# Tuning a helical minibinder against a Pseudofrankia TIR domain

A tryptophan on one of the target's helices was the landmark of this site, with a strand and an acidic loop completing the surface. The target was a TIR domain-containing protein from Pseudofrankia, possibly a single domain of it, and the binder was a 78-residue miniprotein. All structures and binding effects described here came from computation, and none was measured in an experiment.

Target sequence: MRDFFVSAAEDDQGWGSWIAWYLTKEGYTVRLESWALLAGSRSVEVLNEALESSKRTIAVLSPAYLASKQVQTAWGNAWLDDPAGLERTLIPVRVAPCEPGGLLRGIRYIDLVGLREDAARQYLVEQIRRAVDGRYRPTTAPPFPGPS

Starting binder: SDADDAGLPPEARYARKWRRTQLQWAPQLLRELAAIEAAGGSAEDKDRAFDEYRRFLRDVFGVPDEEFLRLVREAMRQ

This is the structural model for those sequences.
């Protein structure tokens, strides 16, 4: 059982690996989406296997991710199986300007757009720790600078 | 780059992108090792960094230790 599965579009493998790196540095076990998932007709089966073998899923939100038919089909099937469980275990991370619709609409996401690398890393790790704590719903407004 | 890959079958295109993502991590390790040395860091600090990258490539990308060492040696020649 891995702590996280990271799902990213083909063009976002760099973001997926960046996220996986910092989660690994925090001591989490991580599975990253591979080319095998993207290359085959088994994308739904591979996503389902990853969801069953991982405690939580990070969806790397981008225009490419939202446009992917394979991703849309796989998430549609996952939502049909257990929508309430998925809402508690799905952690969207937005890495490029985009507006999630459909099944992802209304789910709060960790927003990295516009942050420099050091701020993005700190925010990502902080929000992931809060999601794992189990005592907090992901309801925090993004940290925004004021004196602190 | 994506433009260089456009004429390839999808499987080959994906494999090249995955490999390019893997390859970036060996030079990053070398930069981190150099920074540790410049800051006066210990051999233990360097070993810890080396092991972090080794485990990361093994666990996330499925890169065996032998191949990891090959990637690092290749990066050192550049």
């Amino acid at each position: 059982m891995r702590d996280f599965f990271v799902s990213a579009a083909e063009d976002d493998q760099g973001w997926g690996s960046w996220i996986a790196w910092y989660l690994t540095k925090e001591g989490y076990t991580v599975r990253l989406e591979s080319w095998a998932l993207l290359a085959g007709s088994r994308s739904v089966e591979v996503l389902n296997e990853a969801l069953e073998s991982s405690k939580r899923t990070i969806a790397v939100l981008s225009p490419a991710y939202l446009a992917s038919k394979q991703v849309q089909t796989a998430w549609g099937n996952a939502w049909l199986d257990d929508p309430a469980g998925l809402e508690r275990t799905l952690i969207p991370v937005r890495v490029a300007p985009c507006e999630p619709g459909g099944l992802l609409r209304g789910i709060r996401y960790i927003d990295l757009v516009g942050l420099r690398e050091d701020a993005a890393r700190q925010y990502l790790v902080e929000q992931i720790r809060r999601a794992v704590d189990g005592r907090y719903r992901p309801t925090t407004a993004p940290p925004f600078p004021g004196p602190s | 780059s994506d433009a260089d890959d456009a004429g390839l079958p999808p499987e080959a295109r994906y494999a090249r992108k995955w490999r390019r993502t893997q390859l970036q991590w060996a030079p990053q390790l070398l930069r981190e090792l150099a920074a540790i040395e410049a800051a006066g860091g210990s051999a233990e600090d360097k070993d810890r960094a080396f092991d972090e990258y080794r485990r990361f490539l093994r666990d996330v990308f499925g890169v065996p230790d032998e191949e990891f060492l090959r990637l690092v040696r290749e990066a050192m020649r550049q």

In the starting model, the binder's W25, Y53 and F56 gathered around that tryptophan, target W21, while binder E52 paired with target K25. Binder V60 and F61, on the second helix, lay against L32 of the target strand. From the first helix, binder R13 and K17 formed salt bridges with the acidic loop, which carries target E10 and D11.

## P27->R

The first candidate, P27->R, produced a large predicted gain. Neither proline nor arginine made steady contact with the target from this position in the first helix, so the effect was probably indirect. Proline cannot donate a backbone hydrogen bond, and replacing it may have let the helix settle more regularly.

Several contacts did shift. Binder W25 gained a hydrogen bond to target S17, binder E52 came to rest on target W21, and binder V60 formed a backbone-to-backbone hydrogen bond with target L32, although binder F56 left target T24. This became the best design so far.

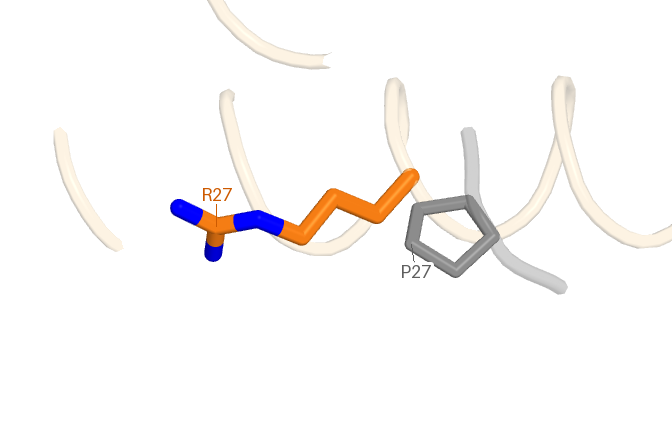
The binder's P27->R swap, with no target residue near enough to be drawn; close-ups show old side chains in gray, new ones in orange and target residues in blue. These views use one predicted model apiece and draw its polar contacts as dashes; some don't hold up in repeat predictions, and the text doesn't count them.

## R13->W, Y14->I, A15->Q and F56->V

Together, R13->W, Y14->I, A15->Q and F56->V were predicted to be severely damaging. The candidate could not be placed on the target with confidence, leaving only the old contacts to interpret. Binder R13 had formed a salt bridge with target E10, binder Y14 had hydrogen-bonded to the same glutamate, and binder F56 had covered target A20 and W21. Binder A15 had no lasting contact. With polar anchoring and aromatic packing altered at once, no single swap could be blamed, and none was kept.

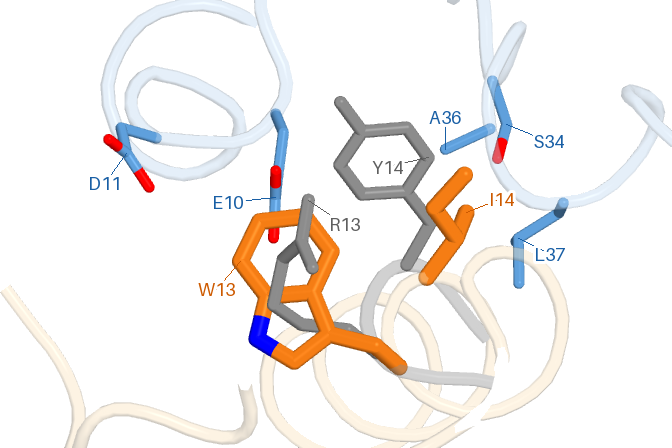
Y14->I and R13->W, laid onto the earlier design's pose, with target E10, D11, S34, A36 and L37.

## W18->R

Computed binding went up with W18->R. The binder's tryptophan had rested on target Q13, L32, E33 and S34. Arginine instead made hydrogen bonds to Q13 and to the backbone of L32, suggesting that a long, flexible donor suited this polar strand edge better than a bulky ring. The gain came despite the nearby positive charge of target R31 and the loss of a backbone hydrogen bond between binder D59 and target R2. The swap joined R27 in the best design so far.

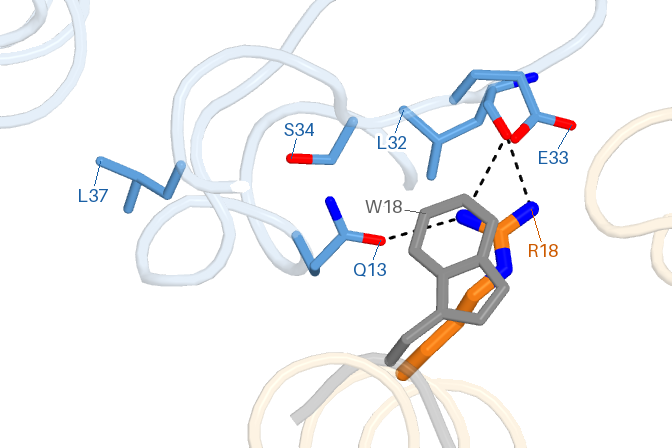
W18->R in the binder, with target Q13, L32, E33, S34 and L37.

## T21->N

T21->N led to a predicted loss. The binder's threonine had simply leaned on target Q13. Asparagine kept that contact and added hydrogen bonds to the backbone of Q13 and to target S17, so the contacts did not explain the result. Burying an amide costs it its bonds to water, and the new partners may not have repaid that cost. Threonine stayed.

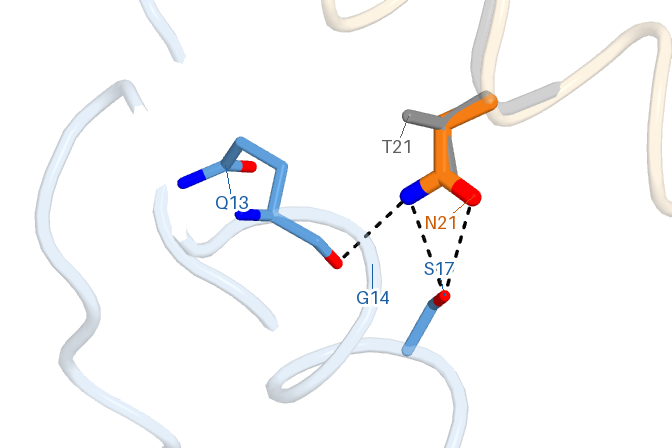
T21->N in the binder, beside target Q13, G14 and S17.

## D2->N, A3->P, K17->A and Q28->G

The combination of D2->N, A3->P, K17->A and Q28->G was predicted to be advantageous. Of these binder positions, only 17 touched the target steadily. Alanine there still met target E10 but gave up the lysine's salt bridges with E10 and D11. Elsewhere, binder S1 gained a backbone hydrogen bond to target D11, and binder E11 settled against target A39.

The binder's N-terminal region may have found a better fit, though the gain could not be assigned to any one swap. The lysine's salt bridges were evidently dispensable in this setting. All four swaps passed into the best design so far.

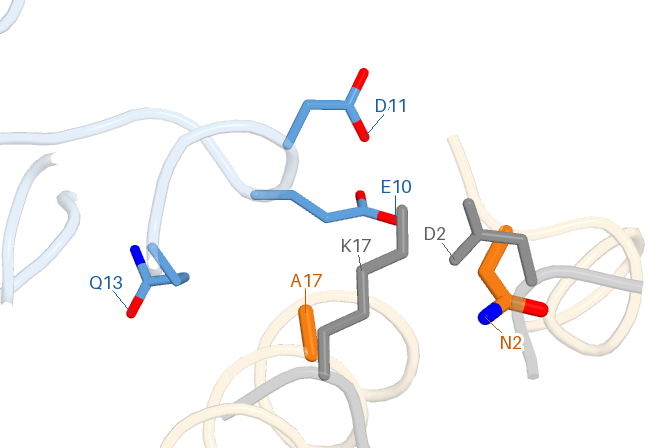
The binder swaps K17->A and D2->N, with target E10, D11 and Q13.

## A17->P

With A17->P, computed binding went down sharply. Proline touched target E10 just as alanine had, but the binder lost the contacts of its S1 with target D11, its E11 with target A39 and its R13 with target E10. Since both lysine and alanine sit comfortably in a helix, the likely problem was a distorted first helix that displaced the residues before it. Alanine was retained.

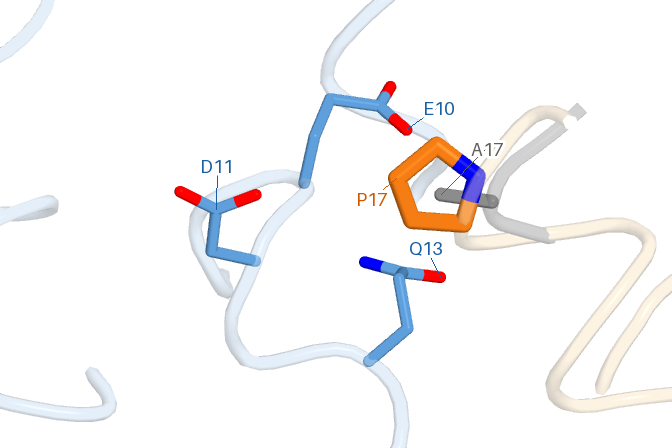
A17->P in the binder, near target E10, D11 and Q13.

## R13->D

R13->D was predicted to be damaging. The binder's arginine had lain along target E10 and formed a salt bridge with it, whereas aspartate put a negative charge beside that glutamate. The contacts of binder S1 and E11 also disappeared. Exchanging attraction for repulsion plausibly loosened this end of the interface, and the candidate was dropped.

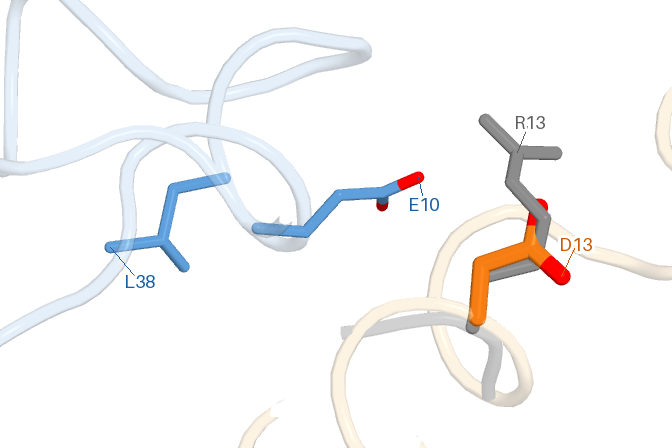
The binder's R13->D swap, with target E10 and L38.

## R13->P

R13->P also gave a predicted loss. Proline only grazed target E10, and the contacts of binder S1 and E11 were again missing. Because a neutral residue lost ground too, repulsion could not be the whole explanation at this position. Proline may have strained the helix, but the simplest shared cause was removal of arginine's reach and positive charge. The binder kept R13.

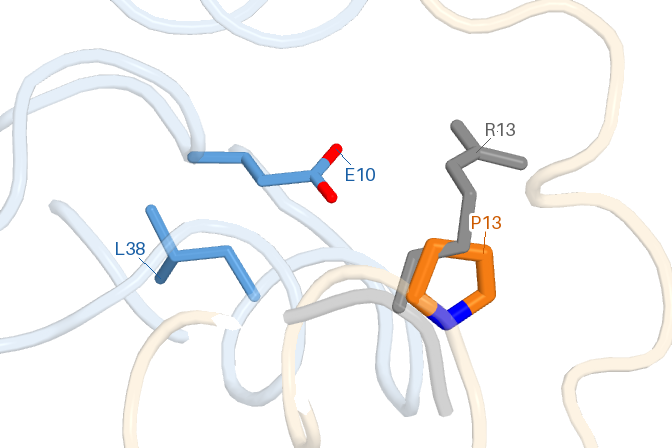
The binder's R13->P swap, with target E10 and L38.

## V60->I

Computed binding fell with V60->I. Isoleucine, at the end of the binder's second helix, touched the same target residues as valine, namely A20, V30 and L32. However, the backbone-to-backbone hydrogen bond with L32 was gone, as were binder R18's bond to the L32 backbone and binder R13's packing against target E10. The slightly larger side chain may have held the binder too far from the strand edge. Valine remained.

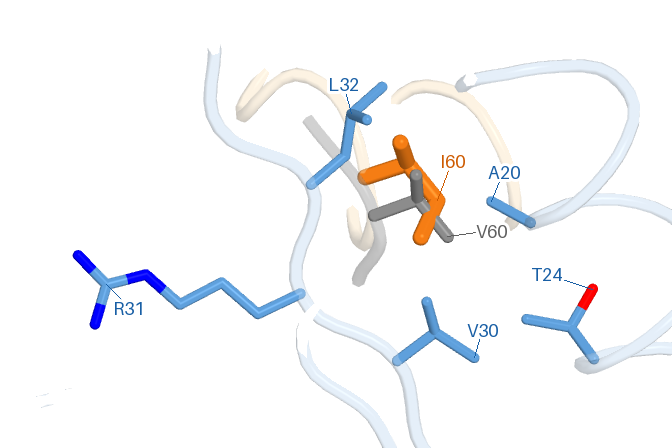
V60->I in the binder, with target A20, T24, V30, R31 and L32.

## G62->N

G62->N was predicted to be tolerated, with essentially no change in binding. Glycine in this binder loop had only brushed target R31, and asparagine made no lasting contact. A hydrogen bond appeared between binder Y14 and the backbone of target A8, without evident benefit. The position seemed peripheral, and the best design so far was left as it was.

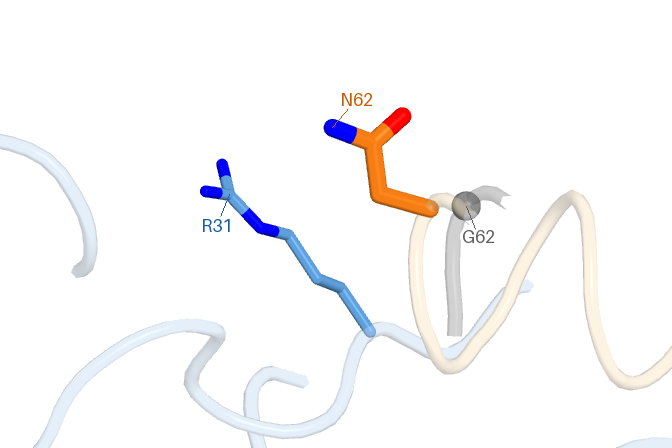
G62->N in the binder, near target R31.

## R13->N, Y53->D, F56->D and D59->M

A large predicted loss followed R13->N, Y53->D, F56->D and D59->M. No reliable bound arrangement emerged. Previously, binder R13 had paired with target E10, binder Y53 and F56 had both pressed on target W21, and binder D59 had just skimmed target V30 and R31. Aspartates are poor substitutes for rings against a tryptophan, since they offer little nonpolar surface and are costly to bury. That was a plausible cause, but the swaps were not separated here, and all were discarded.

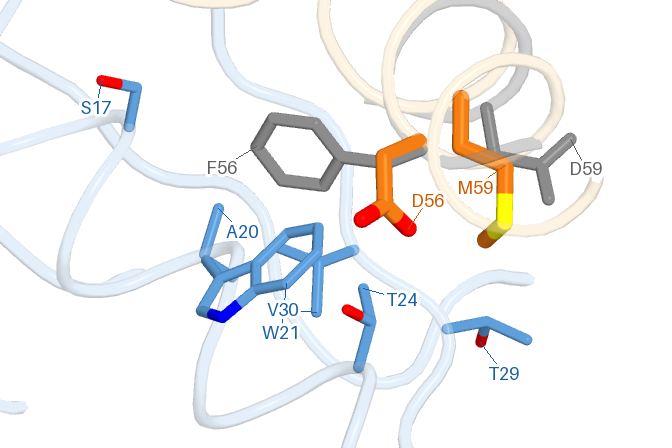
F56->D and D59->M, laid onto the earlier design's pose, with target S17, A20, W21, T24, T29 and V30.

## Y14->A

Y14->A left computed binding about level. The binder's tyrosine had touched target E10, Q13 and S34, while alanine met target A36 and L37 instead. These new nonpolar contacts may have compensated, or the ring may have contributed little despite its place in the interface. With no gain predicted, tyrosine was kept.

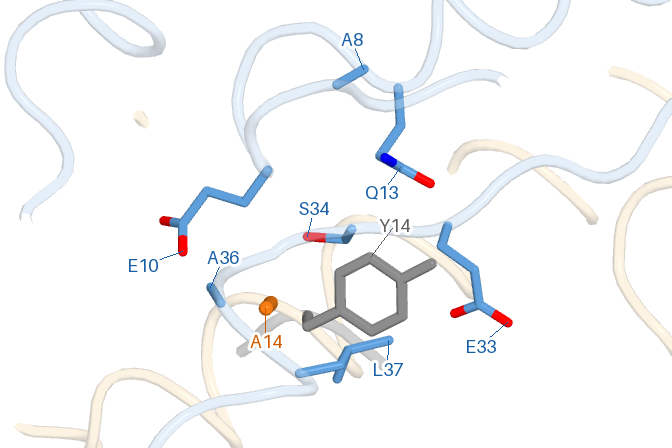
Y14->A in the binder, with target A8, E10, Q13, E33, S34, A36 and L37.

## F56->V

On its own, F56->V was predicted to be severely damaging. The binder's phenylalanine had spanned target S17, A20 and W21, and with valine there was no trustworthy placement of the binder. A short, branched side chain presumably could not fill the space against the target helix, and it also favors helical structure less. This swap could have sufficed to explain the loss in the earlier combination that contained it, though the other swaps there were not thereby cleared. F56 stayed.

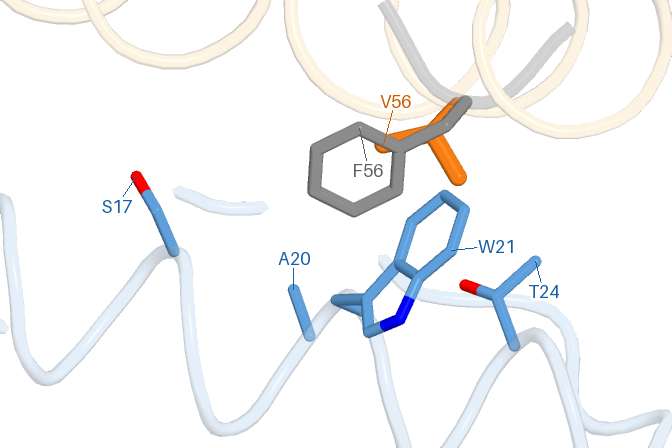
F56->V in the binder, facing target S17, A20, W21 and T24.

## N2->D

Restoring the original aspartate with N2->D made no appreciable difference to computed binding. Neither residue held a steady target contact from the binder's N-terminal loop. This suggested that D2->N had contributed little to the combination that introduced it, leaving A3->P, K17->A and Q28->G as the possible sources of that gain. The best design so far kept asparagine.

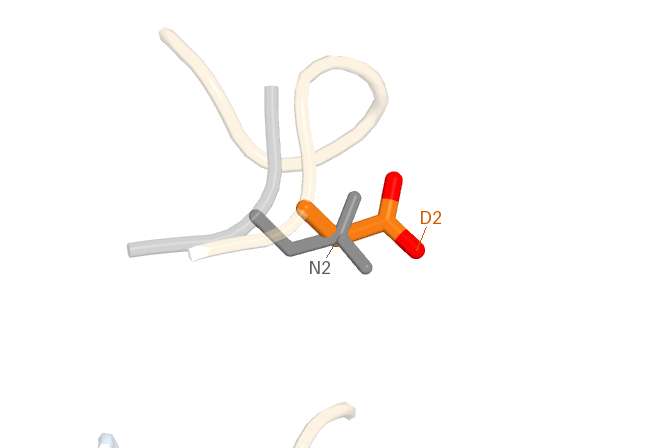
The binder's N2->D swap, with no target residue close enough to be drawn.

## E52->A

E52->A brought a predicted loss. The binder's glutamate had done double duty, laying its side chain against target W21 while its carboxylate paired with target K25. Alanine lost the salt bridge and scarcely reached the tryptophan. Either deficit could have mattered, and the swap was not adopted.

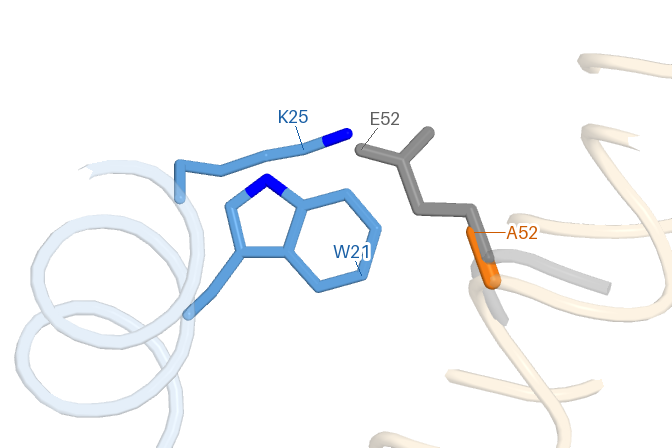
E52->A in the binder, opposite target W21 and K25.

## E52->L

Computed binding also went down with E52->L. Leucine preserved the binder's packing against target W21 but could not pair with target K25. Taken with the alanine result, this pointed to the salt bridge as the feature that nonpolar bulk could not replace. Glutamate was retained.

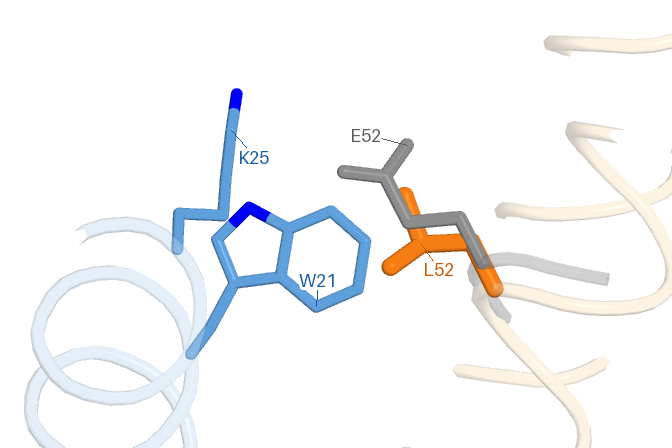
E52->L in the binder, opposite target W21 and K25.

## The resulting design

The best design overall carried D2->N, A3->P, K17->A, W18->R, P27->R and Q28->G. It showed a large predicted gain over the start, and its interface was modelled with confidence.

Final binder: SNPDDAGLPPEARYARARRRTQLQWARGLLRELAAIEAAGGSAEDKDRAFDEYRRFLRDVFGVPDEEFLRLVREAMRQ

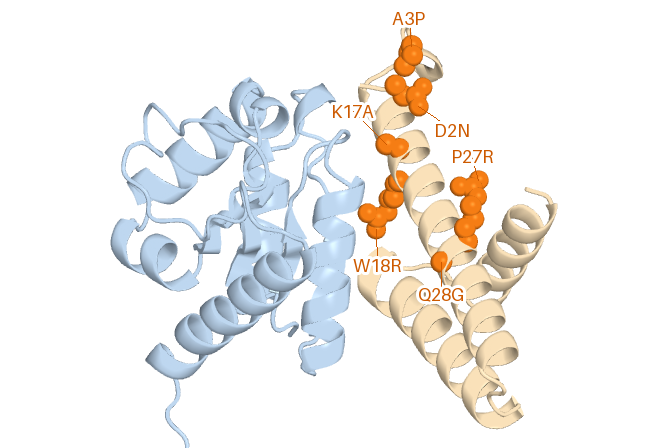
The whole final complex, with the target in pale blue, the binder in pale orange and side chains that differ from the start as orange spheres.

## What this target wants

The predictions favored an aromatic patch against target S17, A20 and W21, with a large ring at binder position 56 as the clearest requirement. Binder W25, Y53 and F61 completed that patch, although none was tested alone. On either side, the models preferred complementary charges: arginine at binder 13 for target E10, and glutamate at binder 52 for target K25.

Along the target strand, they favored access to the L32 backbone, with a compact valine at binder 60 and a hydrogen-bonding arginine at binder 18. Threonine was preferred to asparagine at binder 21, while positions 2, 14 and 62 accepted the alternatives tried.

The predictions argued against proline at binder 13, 17 or 27, a negative charge at 13, extra bulk at 60, a small residue at 56 and a nonpolar one at 52. They also gave no reason to add hydrogen bonds for their own sake, since the largest predicted single-swap gain came from a position that made no steady contact with the target.